# Fitting a minibinder to chloramphenicol phosphotransferase

How does a small helical protein grip a surface where oily side chains lie among charged groups and exposed backbone? It has to cover the oily parts without leaving the polar ones cut off from both water and hydrogen-bond partners. That is the problem posed by this site on chloramphenicol phosphotransferase from Alphaproteobacteria, the target of a 72-residue minibinder. All structures and binding effects described here are computed rather than measured.

Target sequence: MNGQVIILNGVSSAGKTTLAKAIQKYATDIWLHIAMDTFVAMLPDGSEFDRDWFPITQVNHQGEELPRIGNGPSGEGLLTQMRQLVEQMSEAGFNVIVDEVAEKPVIDDYRNRLGPSCLVAKVDAPLPELERRERERGDRLPGLAREQSSRLHKGIEYDLELDTHTQTPDALARRVLAGIS

Starting binder: SKEKEERAGRQRKILGKLEGYMAKVRQEIADEKARGSGPKNRETVSHLESKLSSIAIFHLYFSRALAATLAE

Here is the predicted structure of the unmutated complex.
């Protein structure tokens, strides 16, 4: 029997890691946590800026210049392998939580490959709160939340929509786990 | 405040790391230009200049963030 997959999709400051840990805490079974940041951290220091990996450009969004992290060919290849690993682990019977920053085509691909084993949750907060968290952390690319928020969720139909500003991680984790059972 | 100082400290640490990366990439560009000016040399320099631009954008946004932190 395939393991279940929870996809937590949202911008980098949305609270996905905290929520993933809360889900692991309240789950009765073991859930593995796969995060995009873990895969990027496999690169030698500084190489992530290579145009083949995750180059940073400036884009104009409604008159404002914002930074955008792109996916070069090697970067896209790495993320494809992460996503294939998720499918392989589900087929092997492992329950998996995935931290994603993915647009509609990637989410649709997850649904096509995983079928009923997949729950796709929107992890969000109001933009001012996302920007406050980004600023307070100080270790993430400033402006990233605003740029990502403008495009990430477009066209995605979610099984569950979670607001990390209005509910605690514990309350949200219980909602997610109820959606599985 | 202690939170402001800790945040500025993290921002300064990141800026220092980025400045080190930029210095290294600038040296690599200079070294490659010294090796020659053929098509392979120019492609390698173009690749390195793209990487430098990426780091510089990251640095720019962190510089602005630090300035904002210090102005609080």
């Amino acid at each position: 029997m395939n393991g279940q997959v929870i996809i937590l999709n949202g911008v980098s400051s949305a609270g996905k890691t905290t929520l993933a840990k809360a889900i692991q805490k309240y789950a009765t079974d073991i859930w593995l946590h796969i995060a995009m940041d873990t895969f990027v951290a496999m690169l030698p220091d500084g190489s992530e800026f290579d145009r083949d990996w995750f180059p940073i450009t400036q884009v104009n969004h409604q008159g404002e210049e914002l930074p955008r992290i792109g996916n070069g060919p090697s970067g896209e290849g790495l993320l494809t392998q992460m996503r294939q690993l998720v499918e392989q682990m589900s087929e092997a019977g492992f329950n998996v939580i995935v931290d994603e920053v993915a647009e509609k085509p990637v989410i649709d691909d997850y649904r096509n490959r995983l079928g009923p084993s997949c729950l796709v949750a929107k992890v969000d907060a109001p933009l001012p709160e996302l920007e406050r968290r980004e600023r307070e952390r100080g270790d993430r690319l400033p402006g990233l939340a605003r740029e990502q928020s403008s495009r990430l969720h477009k066209g995605i139909e979610y099984d569950l929509e979670l607001d990390t500003h209005t509910q605690t991680p514990d309350a949200l984790a219980r909602r997610v786990l109820a959606g599985i059972s | 405040s202690k939170e402001k100082e800790e945040r500025a400290g993290r921002q300064r640490k990141i800026l220092g790391k980025l400045e080190g990366y930029m210095a290294k990439v600038r040296q690599e560009i200079a070294d490659e230009k010294a090796r020659g000016s053929g098509p392979k040399n120019r492609e390698t320099v173009s690749h390195l200049e793209s990487k430098l631009s990426s780091i510089a954008i990251f640095h720019l946004y962190f510089s602005r963030a630090l300035a904002a932190t210090l102005a609080e």

The binder's first helix reaches from target Glu136 and Asp139 across to target Phe49. Its second helix also meets Phe49, then continues over the target's strands to Pro142. Each mutant carries one swap in the binder and is compared with the running best, initially the starting design.

## The second helix around target Phe49 and Arg51

Problem: Binder His59 has no consistent contact with the target. How does the H59Y mutant bind compared with the running best?

Solution: It is predicted to bind far more weakly. No reliable bound arrangement emerges, and the contacts do not explain why this position matters.

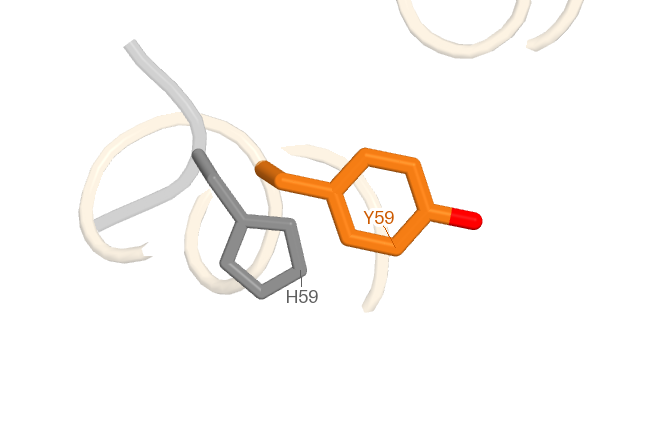
H59Y, with the old side chain gray and the new one orange; target residues, blue in close-ups, are too distant to be drawn here. These views use one predicted model apiece and draw its polar contacts as dashes; the discussion ignores those that don't recur across predictions.

Problem: Binder Ser54 rests against target Phe49 and hydrogen-bonds to the backbone of target Ile56. Is S54A a good idea or a bad idea for binding?

Solution: A bad idea: predicted binding drops sharply, and the mutant cannot be placed on the target with confidence. Alanine is serine without the hydroxyl, so the bond to the target backbone may be an important anchor.

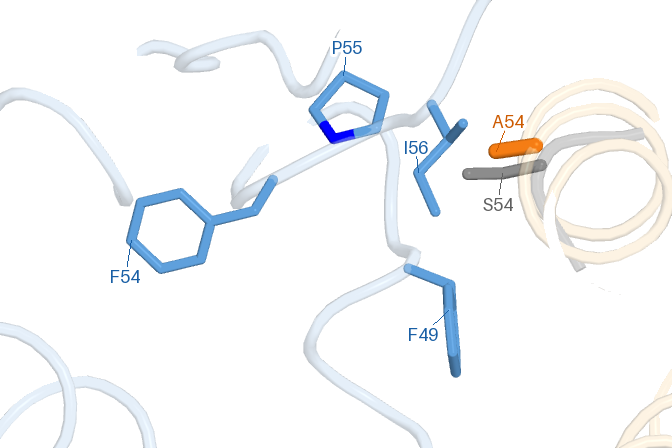
S54A laid onto the earlier design's pose, beside target Phe49, Phe54, Pro55 and Ile56.

Problem: Binder Ser50 lies against target Arg51. Should I expect S50H to boost binding?

Solution: No, expect a steep decline. The mutant's position on the target becomes uncertain, perhaps because an imidazole ring needs more room than the Arg51 loop allows.

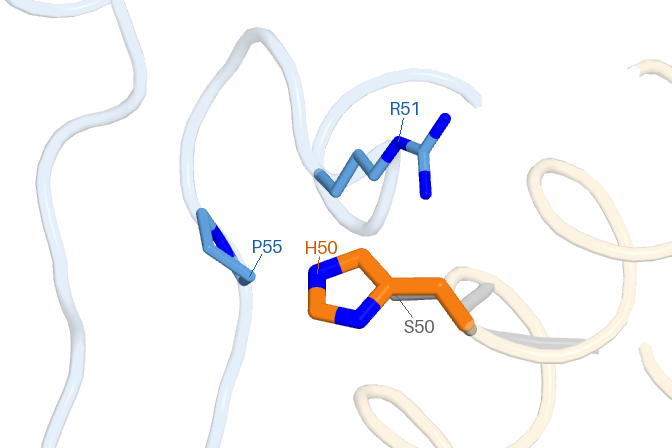
S50H laid onto the earlier design's pose, near target Arg51 and Pro55.

Problem: S54I puts a branched hydrocarbon where the binder's serine meets target Phe49 and Ile56. True or false: this mutant would outperform the running best?

Solution: False, it is predicted to underperform by a wide margin, with no dependable binding geometry. Isoleucine might seem to suit these oily neighbors, but it probably adds unwanted bulk while giving up the hydroxyl.

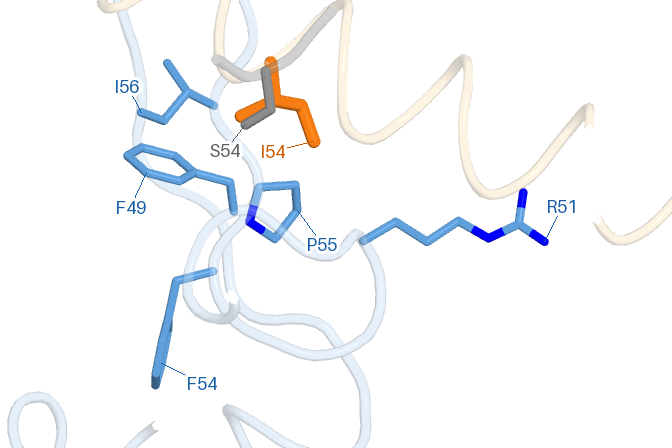
S54I laid onto the earlier design's pose, among target Phe49, Arg51, Phe54, Pro55 and Ile56.

Problem: S54F replaces that same serine, beside target Phe49 and Ile56, with an aromatic residue. Is it an upgrade?

Solution: No, a large predicted downgrade. Again no convincing complex forms in the calculation. Any chance to stack with Phe49 apparently fails to make up for losing a small hydrogen-bonding side chain.

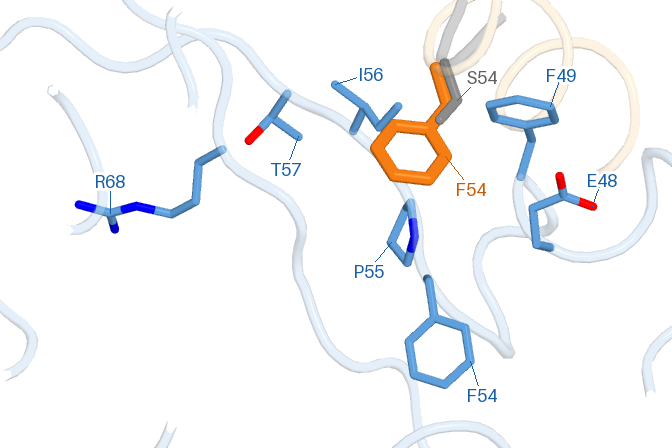
S54F laid onto the earlier design's pose, with target residues including Phe49, Phe54, Pro55 and Ile56.

## The Glu136 region and the interface margins

Problem: Arg10, on the binder's first helix, hydrogen-bonds to the backbone of target Glu136 and Arg137. Does R10I improve binding?

Solution: No, the prediction is roughly neutral, and arginine stays. Isoleucine leans on target Gly138 and Asp139 instead, and this packing may offset the lost hydrogen bonds.

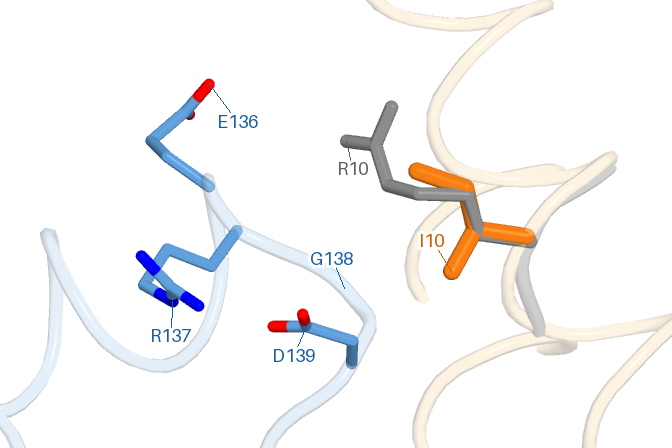
R10I beside target Glu136, Arg137, Gly138 and Asp139.

Problem: Ser53, on the binder's second helix, makes no lasting target contact. How does the S53L mutant compare with the running best?

Solution: Its computed binding is far weaker, and its placement is unreliable. The contacts offer no explanation, but as with His59, lacking a target partner does not make a position free to change.

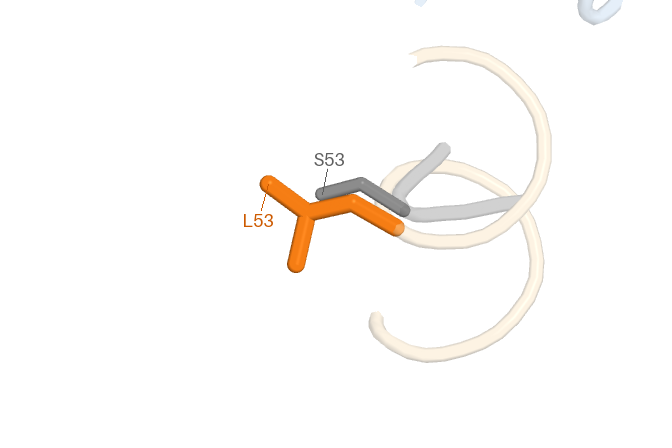
S53L laid onto the earlier design's pose, with no target residue near enough to draw.

Problem: Ser46, on the binder's second helix, only grazes target Arg51. Is S46E a good idea or a bad one?

Solution: A good idea: predicted affinity rises, and this mutant becomes the running best. Glutamate still only brushes Arg51, so direct contacts do not account for the gain. Longer-range attraction to the arginine, or glutamate's greater tendency to form a helix, could contribute.

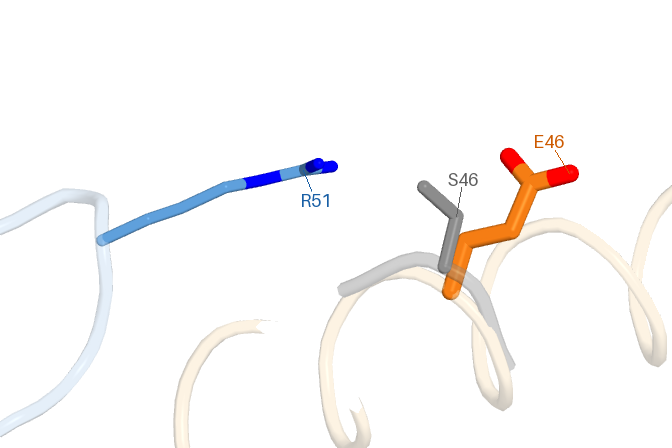
S46E near target Arg51.

Problem: With Glu46 in place, R10A trims away the binder side chain that bonds to the backbone of target Glu136 and Arg137. Should I expect a boost?

Solution: No, expect a decline in binding. Alanine keeps no regular contact with the target. It seems too short to supply the packing that isoleucine offers in exchange for those bonds.

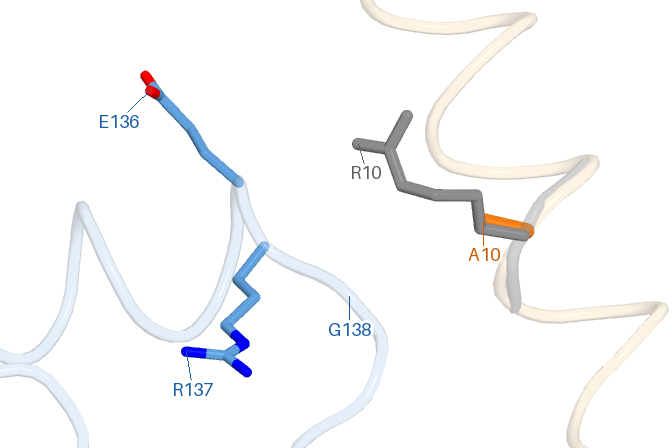
R10A beside target Glu136, Arg137 and Gly138.

Problem: R10W sets a large indole where the binder's arginine reaches target Glu136 and Arg137. True or false: this mutant would outperform the running best?

Solution: False, it is modelled to underperform. Tryptophan lies against target Gly138 and hydrogen-bonds to its backbone. That appears a poor substitute for arginine, whose positive charge suits the backbone carbonyls typically exposed at the end of a helix.

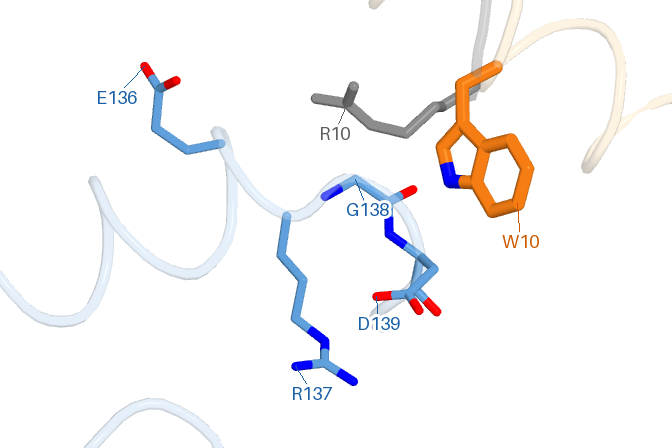
R10W beside target Glu136, Arg137, Gly138 and Asp139.

## The target's strands and neighboring loops

Problem: Leu60, on the binder's second helix, makes only glancing contact with Gln58 on a target strand. Is L60K an upgrade?

Solution: Yes, a predicted upgrade, and Lys60 joins Glu46 in the running best. Lysine hydrogen-bonds to target Gln58. A long side chain with a charged tip plausibly suits this polar edge, since leucine cannot bond to the amide.

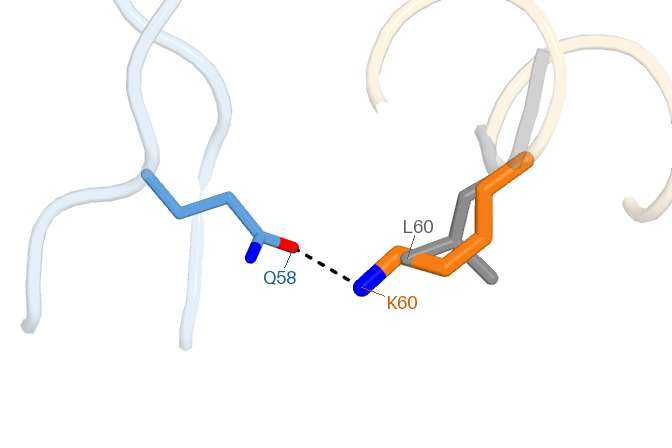
L60K beside target Gln58.

Problem: Phe58, on the binder's second helix, nestles against target Phe49, Ile56 and Leu141. Does F58S improve binding?

Solution: Yes, in the prediction it does, and Ser58 is carried forward. Serine touches only target Phe49, while binder Phe62 picks up target Leu141 and lets go of Gly138. Removing a ring from oily surroundings usually costs packing, but here it may ease crowding and let Phe62 settle differently.

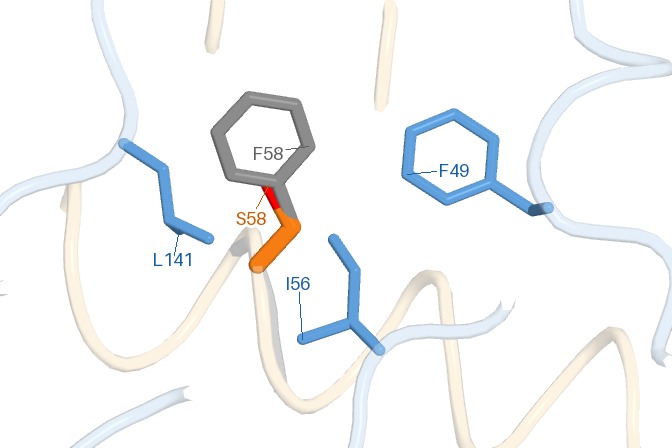
F58S among target Phe49, Ile56 and Leu141.

Problem: Binder Phe62 now covers the target loop from Asp139 through Pro142. How does the F62W mutant bind compared with the running best?

Solution: It is predicted to bind about equally well, so phenylalanine stays. Tryptophan keeps those contacts and adds target Gly138, but binder Ile14 loses target Asp139, and binder Tyr61 loses its contact with target Pro142. The gain and losses may cancel.

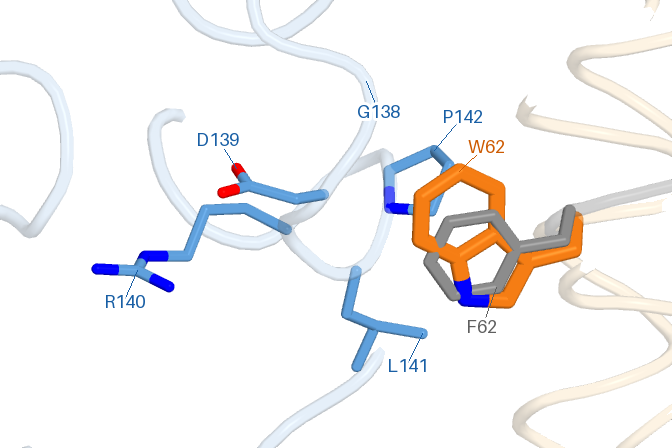
F62W along target Gly138, Asp139, Arg140, Leu141 and Pro142.

Problem: Ile14, on the binder's first helix, sits against target Asp139. Is I14V a good idea or a bad idea?

Solution: Neither, really. Computed binding holds steady, and isoleucine is retained. Valine still reaches Asp139, although binder Ser58 loses touch with target Phe49. The shorter branched side chain seems sufficient here.

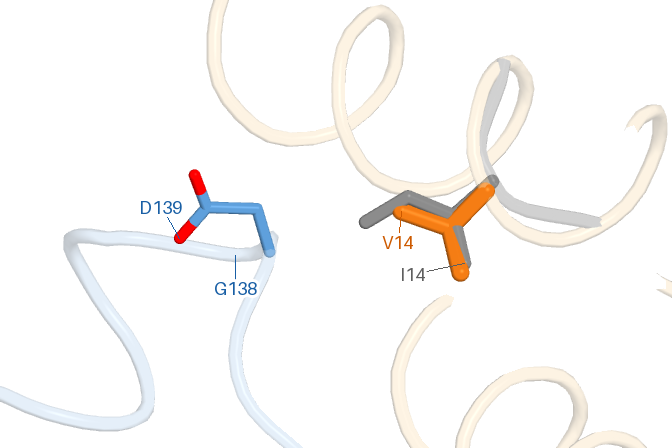
I14V beside target Gly138 and Asp139.

Problem: In the running best, binder Ser54 touches target Phe49 and hydrogen-bonds to the backbone of both Phe49 and Ile56. Should I expect S54W to boost binding?

Solution: No, expect a large decline. Tryptophan lies against target Arg51, Pro55 and Thr57 instead, and contacts shift elsewhere. Binder Tyr21 loses target Asp45 and Phe49 while gaining Ser47, and binder His47 loses its hydrogen bond to target Asp50. Binder Lys17 now meets target Asp45 in a salt bridge. The bulky ring probably disturbs the close fit that serine allows, and the new contacts do not compensate.

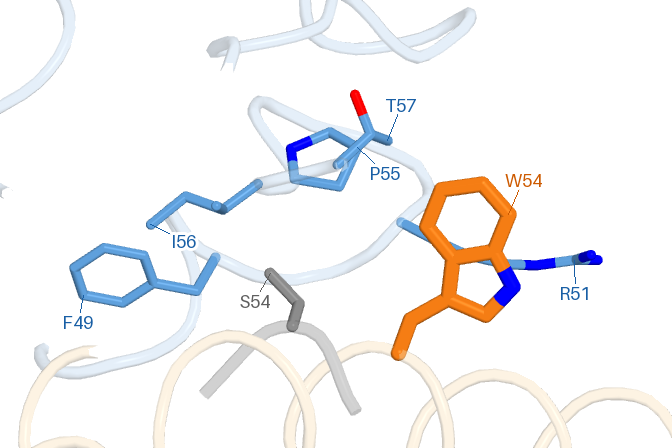
S54W among target Phe49, Arg51, Pro55, Ile56 and Thr57.

Problem: Binder Lys60 now hydrogen-bonds to target Gln58 and forms a salt bridge with target Glu65. True or false: K60L, which restores leucine, would outperform the running best?

Solution: False, the two are predicted to roughly tie, and lysine stays. Leucine gives up both polar interactions and only skims Gln58, so the contacts do not explain the tie. Lysine's earlier advantage may matter less with Ser58 present, or may be less secure than it first appears.

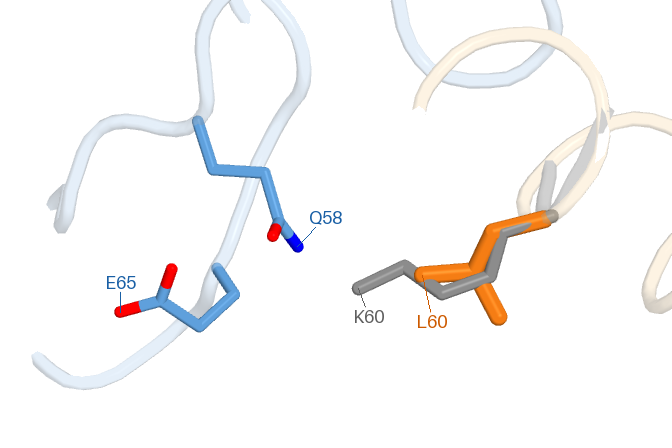
K60L beside target Gln58 and Glu65.

## The whole interface

The best design overall carries S46E, F58S and L60K. It is predicted to bind far better than the starting design, and its interface is modelled with confidence.

Final binder: SKEKEERAGRQRKILGKLEGYMAKVRQEIADEKARGSGPKNRETVEHLESKLSSIAISHKYFSRALAATLAE

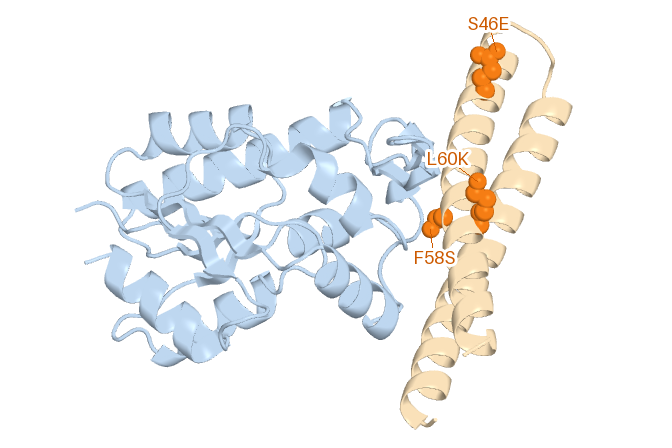
The final complex, with the target pale blue, the binder pale orange and the side chains that differ from the start shown as orange spheres.

What does this target want from a binder? Most clearly, the predictions favor serine at binder position 54, where a small hydroxyl-bearing side chain can reach the backbone of target Phe49 and Ile56. Alanine, isoleucine, phenylalanine and tryptophan all fare far worse. Nearby, they also favor serine over histidine at position 50 and over phenylalanine at 58, which suggests that this face of the helix needs a low profile.

Around that center, binder Leu18, Tyr21, Lys51 and Ile55 cover target Phe49. Binder His47 bonds to target Asp50 and Arg51, while binder Ile57 and Tyr61 lie along the target's strands. These residues carry much of the modelled interface, though no swap tests them.

At the target's Glu136 to Pro142 stretch, the predictions favor arginine or isoleucine at binder position 10 over alanine or tryptophan. They accept either isoleucine or valine at 14, and either phenylalanine or tryptophan at 62. At the margins they favor glutamate at 46 near target Arg51 and, less firmly, lysine at 60 near target Gln58 and Glu65. They argue against adding bulk at binder positions 50 and 54, and against leucine at 53 or tyrosine at 59, even though the original residues at those last two positions have no steady partner on the target.